A binder at this site must cover a patch of leucines while accommodating the aspartates and other polar side chains around it. The target is a DUF3718 domain-containing protein from Pseudidiomarina. All structures and outcomes here are computed predictions, and none has been measured.

Target sequence: MLFWGSKSTSALAIVFISFVLMSYTAPSHAQYRANGDDLALLFCSYVQANDSTGFRNALRDLRLRLRDIYPRVRCNGSSMIQFSASSNAYDIGRFIAHSVLIDDLYSSGDIAWVKNQEPTHPIAEVVRARSQAARSDR

Starting minibinder, 79 residues: MDKYLGVGRLLVPLIVRVKDPKRVRRALKHQVNYMKSQGVSKKEAKSFLRSQFIRAAKEEGISKKDIKKYLKKLDKLLD

The predicted pose of the binder on its target:
Amino acid sequence: MLFWGSKSTSALAIVFISFVLMSYTAPSHAQYRANGDDLALLFCSYVQANDSTGFRNALRDLRLRLRDIYPRVRCNGSSMIQFSASSNAYDIGRFIAHSVLIDDLYSSGDIAWVKNQEPTHPIAEVVRARSQAARSDR
Amino acid sequence: MDKYLGVGRLLVPLIVRVKDPKRVRRALKHQVNYMKSQGVSKKEAKSFLRSQFIRAAKEEGISKKDIKKYLKKLDKLLD
């Protein structure tokens, strides 16, 4: 029992990572205190690269959910959905469009943005389907 | 650059916790490329990310000794 708590040097890397997390964890170890610009530098970079897998891994590694960042991240003034469209980043754009809360699609201007897109735009198509499903849920 | 202050807070857990160097290198590569698309040179982007990591690591209470160790890891991952 004492060896578990005080003397396992072979677990130092894990314990050290836990110490860093504990230092972080004055109240929000799962969320980092960065403003929207800090988040934008990281997450807009994945969107521009059309790297859906890397984006998801970064969320997991930082213990963030898409809902934690989506309203706060603007990429050159646009939402991540809109930025994915202007970047021709269809894989990550469709993933985000499927995953964002419906209320955030409205508040971030994505529903309004869709009205100016071609009917068959791969990302706009997902946003429209989300909006239609939410309204026809009767 | 000042609008990107604090990005090191996101880099600290990536460099310290993530054991797969490919995932960390991927994050750094995308960030450098995004900064380049915004008019920052590759050299300036790498220098900025390095300085932001140092600042954030100090704020988190990481010892000077461990910061040197993690900087070696970061430098390898930045090329």

The binder's first helix lays Val7 on target Leu41, and Leu10 on target Leu39, Leu42 and Leu62. Its second helix sets His30 and Tyr34 around target Ser45, while Arg23 and Arg26 form salt bridges with target Asp61 and Asp51, respectively. Every replacement is in the binder, and each step is compared with the baseline, the best design so far.

## Step 1: Less charge on helix 1

What does Arg9Tyr/Arg17Leu/Met35Phe/Ile62Met do to the starting design?

It ranks far worse. In the baseline, Arg9 grazes target Tyr32, Arg17 lies near target Arg63, Met35 rests on target Leu41, and loop residue Ile62 has no lasting contact. The variant cannot be placed reliably, so no new contacts explain the loss.

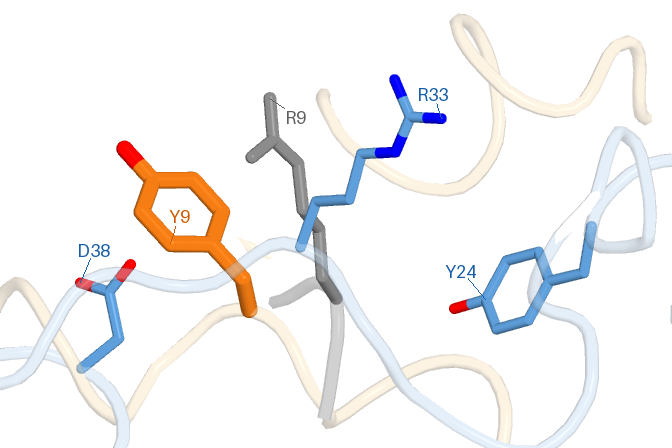
Arg9Tyr is overlaid on the baseline pose near target Tyr24, Arg33 and Asp38, with the old side chain gray, the new one orange and target residues blue. Only one of the repeated predictions is pictured each time, with dashes for its possible hydrogen bonds; the text follows the consensus of the predictions, so the two can differ.

## Step 2: Histidine at 23

How does Lys3Arg/Leu14Arg/Arg23His/Asp66Phe fare?

Predicted binding is far weaker. In a different pose, His23 trades the salt bridge for hydrogen bonds to target Tyr46 and Asp61. Position 14 moves from target Asp61 to Tyr32, while Arg3 and Phe66 make no steady contact. New hydrogen bonds at one residue do not guarantee a better interface overall.

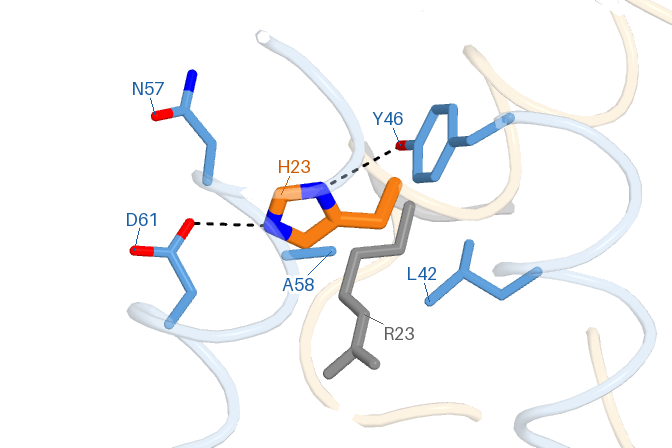
Arg23His is shown with target Leu42, Tyr46, Asn57 and Asp61, the old binder overlaid on the new pose.

## Step 3: Glutamine at 34

Where does Arg17Phe/Arg23Asn/Tyr34Gln/Glu60Asn rank?

It scores far below the baseline, with no dependable pose. Tyr34 normally lies against target Leu41, Cys44, Ser45, Gln48 and Phe83. Glutamine lacks a broad ring to cover that surface, a plausible cost, though the other replacements may contribute.

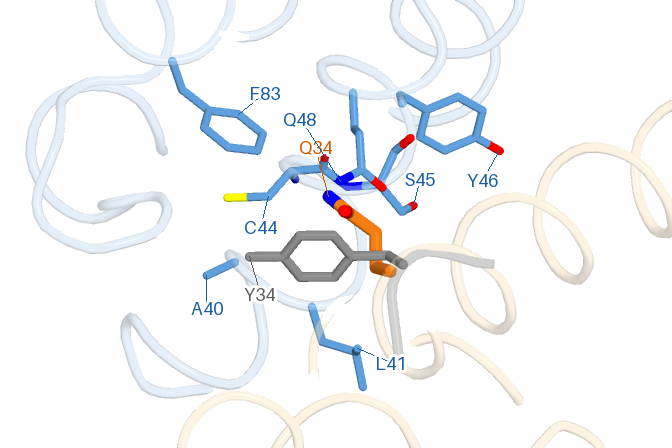
Tyr34Gln is overlaid on the baseline pose among target Leu41, Cys44, Ser45, Gln48 and Phe83.

## Step 4: The opening loop

What follows from Lys3Asn alone?

Predicted affinity is about the same. Lys3 only brushes target Asp37 and Asp38, whereas Asn3 hydrogen-bonds to target Ser28 in a shifted pose. The lysine's charge appears to add little here, and the starting design remains the baseline.

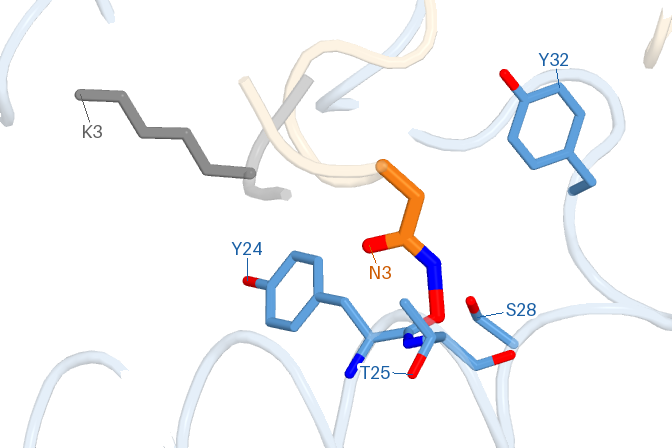
Lys3Asn appears near target Ser28 and Tyr32, with the old binder overlaid on the new pose.

## Step 5: A ring at 26

How does Leu5Gln/Val12Ile/Arg26Phe/Glu60Gln compare?

The variant ranks far worse. It sits differently, with Phe26 against target Leu62 and a backbone hydrogen bond between Gln5 and target Gln48. Positions 12 and 60 still have no steady partner. Phenylalanine cannot preserve the salt bridge to target Asp51, which may help orient the second helix.

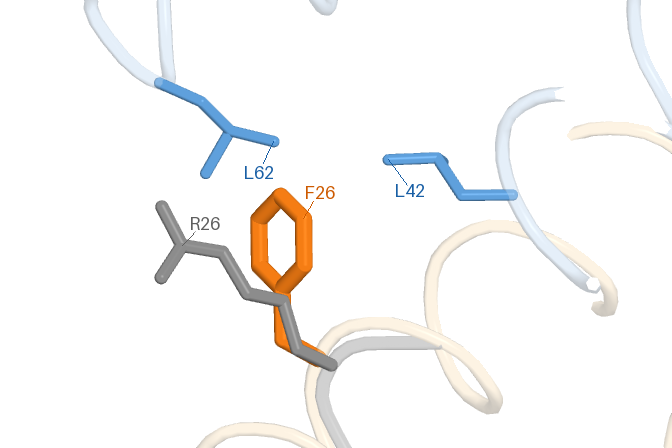
Arg26Phe is drawn with target Leu42 and Leu62, the old binder overlaid on the new pose.

## Step 6: Redistributing charge

What is the effect of Leu14Lys/Arg23Leu/Arg26His/Met35Glu?

Predicted affinity is far lower, and the pose is uncertain. The replacements remove the arginines paired with target Asp61 and Asp51 and put charges at two nonpolar contact positions. A carboxylate where Met35 meets target Leu41 could be costly to bury, but its effect is not isolated.

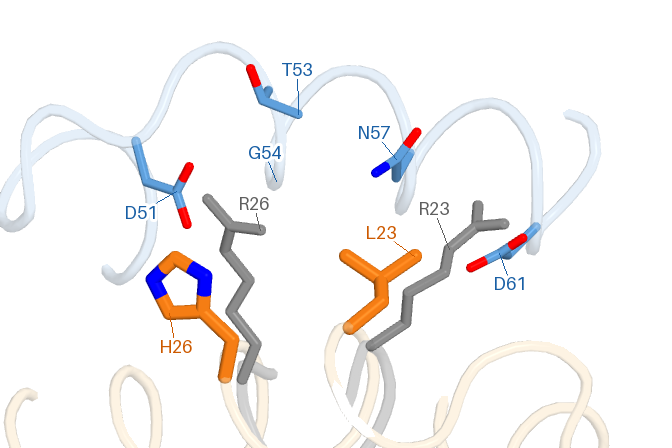
Arg23Leu and Arg26His are overlaid on the baseline pose beside target Asp51, Asn57 and Asp61.

## Step 7: Glutamate at 31

Does Lys3Ile/Pro13Ser/Ala27Thr/Gln31Glu change the ranking?

Yes, it scores far below the baseline. Glu31 stays against target Leu42 and gains a hydrogen bond to target Ser45. However, Ser13 loses proline's packing against target Tyr32 and Leu62, and Val18 leaves target Asp61 as the pose shifts. Lost packing and a charge beside leucine may both matter.

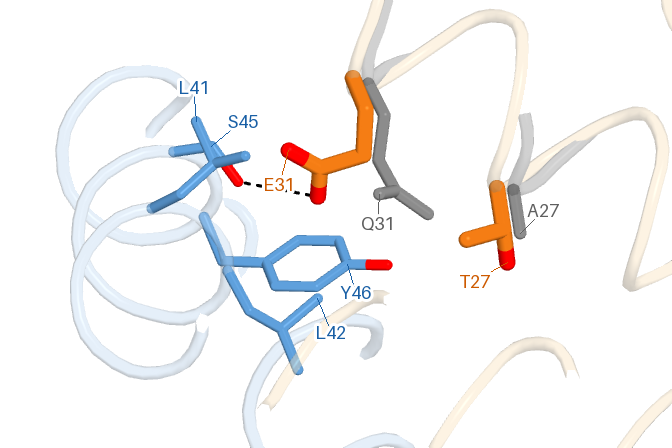
Gln31Glu and Ala27Thr appear with target Leu41, Leu42, Ser45 and Tyr46, the old binder overlaid on the new pose.

## Step 8: Aspartate at 23

What happens with Tyr4Phe/Arg17Tyr/Arg23Asp/Gln38Asn?

Predicted binding is stronger, and all four replacements enter the baseline. In the opening loop, Tyr4 skims target Asp37 and Asp38, whereas the less polar Phe4 settles on target Leu41. Tyr17 has no steady contact but removes a positive charge near target Arg63. Position 38 still grazes target Asn76, to which Tyr34 gains a hydrogen bond in the shifted pose.

Asp23 gives up the salt bridge and puts a like charge beside target Asp61, so that bridge is evidently dispensable. Added packing and relief of the repulsion at position 17 may outweigh its loss, but no single replacement can take the credit.

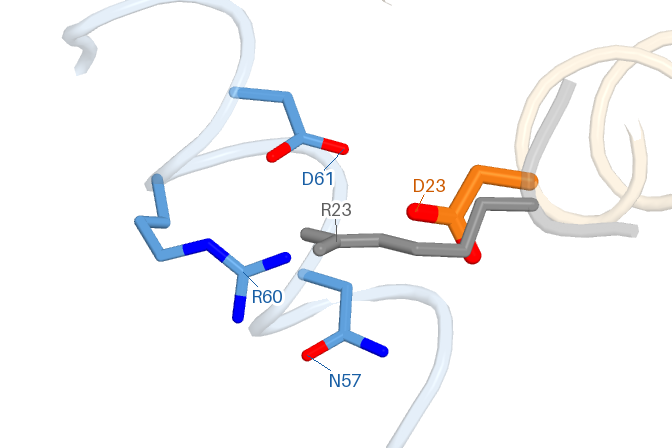
Arg23Asp is shown beside target Asn57, Arg60 and Asp61.

## Step 9: Leucine at 34

How does the new baseline respond to Arg26Ile/Ala27Ser/Tyr34Leu/Leu49Phe?

The result ranks far worse and has no reliable pose. Positions 27 and 49 touch the target only lightly in the baseline. The likelier causes are Ile26, which cannot form a salt bridge with target Asp51, and Leu34, which lacks tyrosine's ring and a hydroxyl to offer target Asn76.

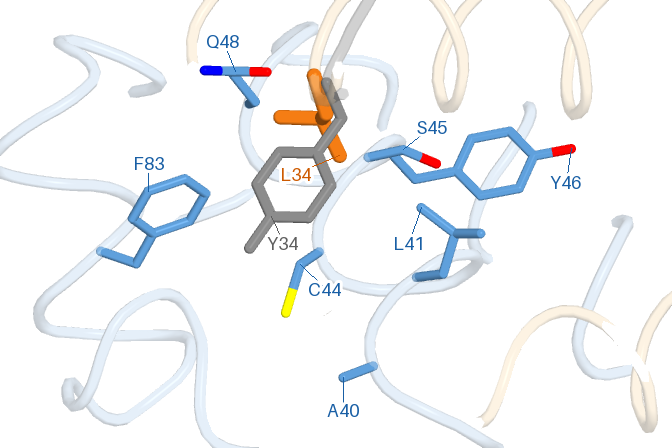
Tyr34Leu is overlaid on the baseline pose near target Leu41, Cys44, Gln48 and Phe83.

## Step 10: Size at 27

What does Ala27Phe do on its own?

It scores below the baseline. Alanine sits lightly against target Leu42, Ser45 and Tyr46, while phenylalanine packs against that leucine. The pose shifts and Gln31 gains hydrogen bonds, but Val7, Leu10 and Pro13 lose their respective contacts with target Leu41, Leu39 and Leu62. Bulk on the second helix seems to pry the first away.

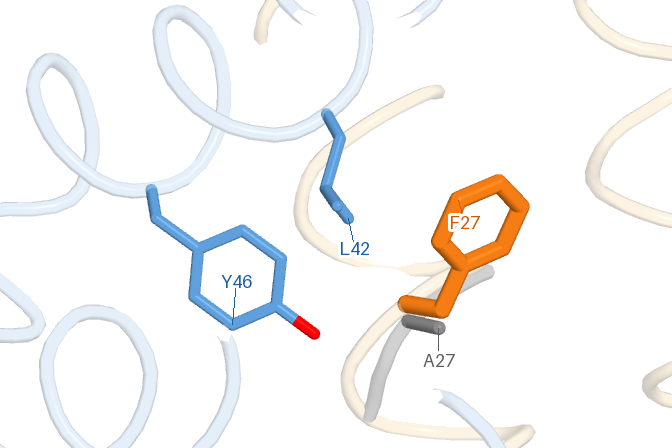
Ala27Phe is drawn with target Leu42 and Tyr46, the old binder overlaid on the new pose.

## Step 11: Both contact helices

Where does Leu10Phe/Asp23Gln/His30Asn/Asn38Thr leave the design?

Its predicted affinity is far lower. Phe10 still covers target Leu39 and Leu42, and Gln23 removes the like charge near target Asp61. The smaller Asn30, however, loses histidine's contact with target Tyr46 and hydrogen bond to target Asp51. Pro13, Val18 and Gln31 also lose packing as the binder shifts, so the cost may be spread widely.

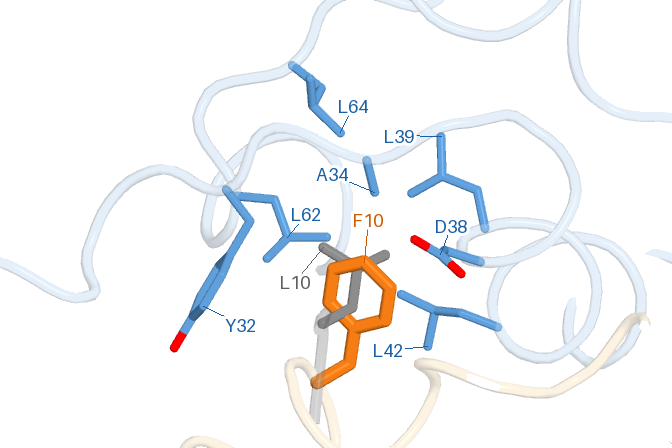
Leu10Phe is shown among target Asp38, Leu39, Leu42 and Leu62.

## Step 12: Amide to acid

Does Asn33Asp, which changes charge while keeping shape, matter?

Predicted binding becomes far weaker. Either side chain only brushes target Gln48, yet the pose shifts, separating Arg26 from target Asp51 and both Val18 and Asp23 from target Asp61. Extra negative charge on this part of the second helix may suit the acidic site poorly, although no direct repulsion is seen.

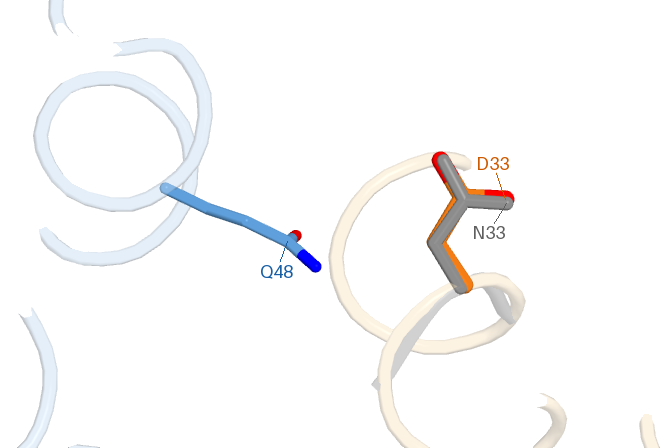
Asn33Asp appears beside target Gln48, with the old binder overlaid on the new pose.

## Step 13: Proline at 9

What comes of Phe4Ile/Arg9Pro/Leu14Gln/Glu59Tyr?

This variant ranks far worse, with no trustworthy placement. In the baseline, Phe4 covers target Leu41 and Arg9 lies against target Tyr32 and Asp38. Proline lacks the backbone hydrogen that a helix needs for bonding, so it may distort the first helix, though the accompanying replacements obscure its share.

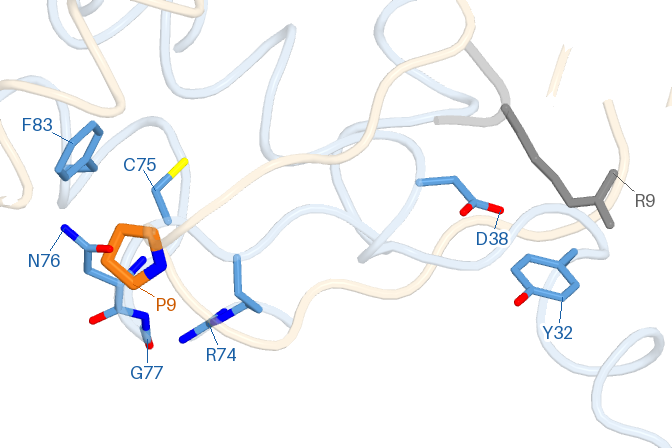
Arg9Pro is overlaid on the baseline pose with target Tyr32, Asp38 and Asn76.

## Step 14: Histidine at 34

How does Arg9Tyr/Asp23Glu/Tyr34His/Glu59Lys score?

It falls far below the baseline, and no pose is convincing. Histidine keeps a ring at position 34, but a smaller, more polar one that may cover target Leu41 and Phe83 less well. Removing Arg9 from beside target Asp38 could also contribute.

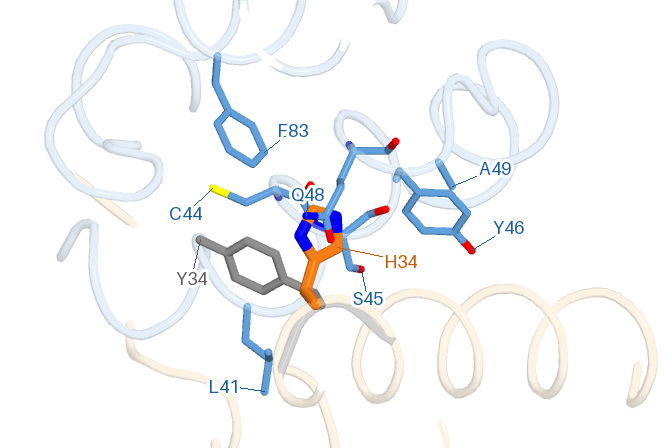
Tyr34His is overlaid on the baseline pose among target Leu41, Ser45, Gln48 and Phe83.

## Step 15: Lysine at 27

What is predicted for Arg9Met/Leu10Phe/Arg26Ile/Ala27Lys?

Predicted affinity is far lower, and the binder's position is unresolved. The arginines beside target Asp38 and Asp51 are both gone, while larger side chains occupy positions 10 and 27 near target Leu42. Lost charge pairing and crowding are plausible causes that this step cannot separate.

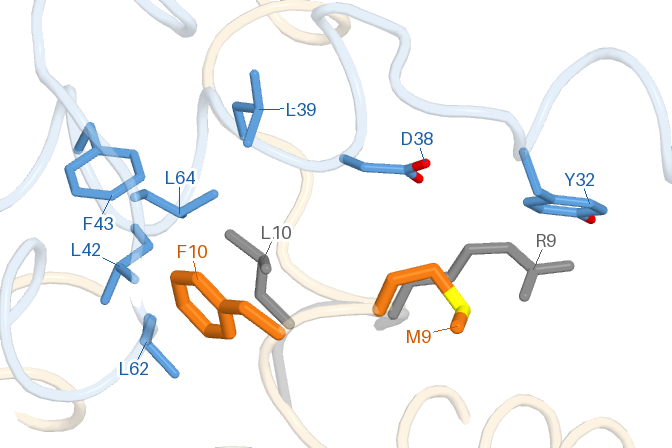
Leu10Phe and Arg9Met are overlaid on the baseline pose near target Tyr32, Asp38, Leu39 and Leu42.

## Step 16: Valine at 38

How much difference does Asn38Val make?

The design ranks far worse and cannot be placed with confidence. Asn38 only skims target Asn76, so its contacts do not explain the size of the effect. Valine branches close to the backbone, as does the threonine in step 11, and that shape may fit this part of the second helix poorly.

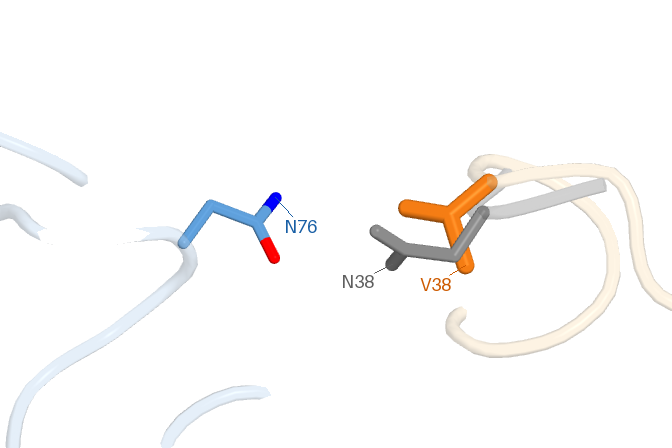
Asn38Val is overlaid on the baseline pose next to target Asn76.

## Step 17: Methionine at 31

What does Gln31Met do by itself?

It scores above the baseline and is kept. Both side chains reach from the second helix to target Leu41 and Leu42. Since the partners are unchanged, the gain probably comes from chemistry: methionine offers similar reach without burying a polar amide against leucines.

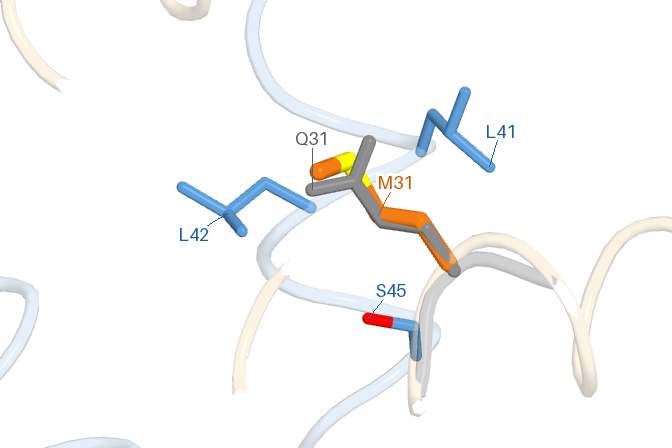
Gln31Met is shown with target Leu41, Leu42 and Ser45.

## What the site asks of a binder

The best design comes from step 17 and carries Tyr4Phe/Arg17Tyr/Arg23Asp/Gln31Met/Gln38Asn. It ranks far better than the start, and its interface is confidently predicted.

Final sequence: MDKFLGVGRLLVPLIVYVKDPKDVRRALKHMVNYMKSNGVSKKEAKSFLRSQFIRAAKEEGISKKDIKKYLKKLDKLLD

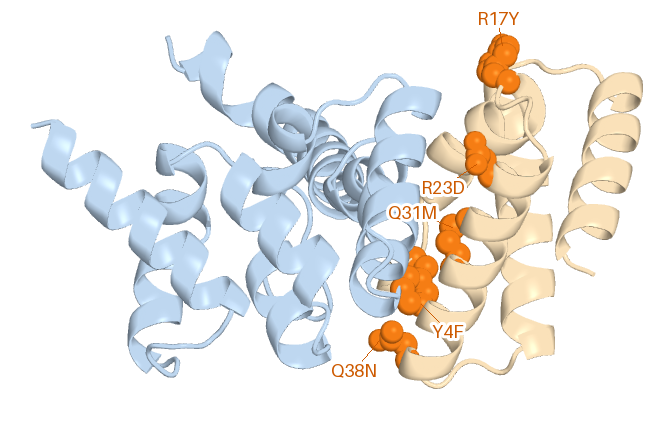
The final complex shows the target in pale blue and the binder in pale orange, with side chains that differ from the start as orange spheres.

The predictions favor nonpolar side chains over the target's leucines. Binder Phe4, Val7, Met31 and Met35 surround target Leu41, while Leu10 and Pro13 extend the cover to target Leu62. Of these, only Met31 has a benefit shown in isolation.

Around that patch, they favor Tyr34, with its broad ring and hydrogen bond to target Asn76, and Arg26 and His30, which both engage target Asp51. Every variant replacing one of these ranks far worse, though always alongside other replacements. The final model also pairs binder Arg9 with target Asp38, and hydrogen-bonds binder Lys3 and Ser37 to target Asn76 and Gln48, respectively. A salt bridge to target Asp61 appears optional.

The predictions disfavor a bulky ring at binder position 27, aspartate at 33 and valine at 38, although the baseline residues there scarcely meet the target. Less directly, they argue against acids facing the leucines and proline at position 9.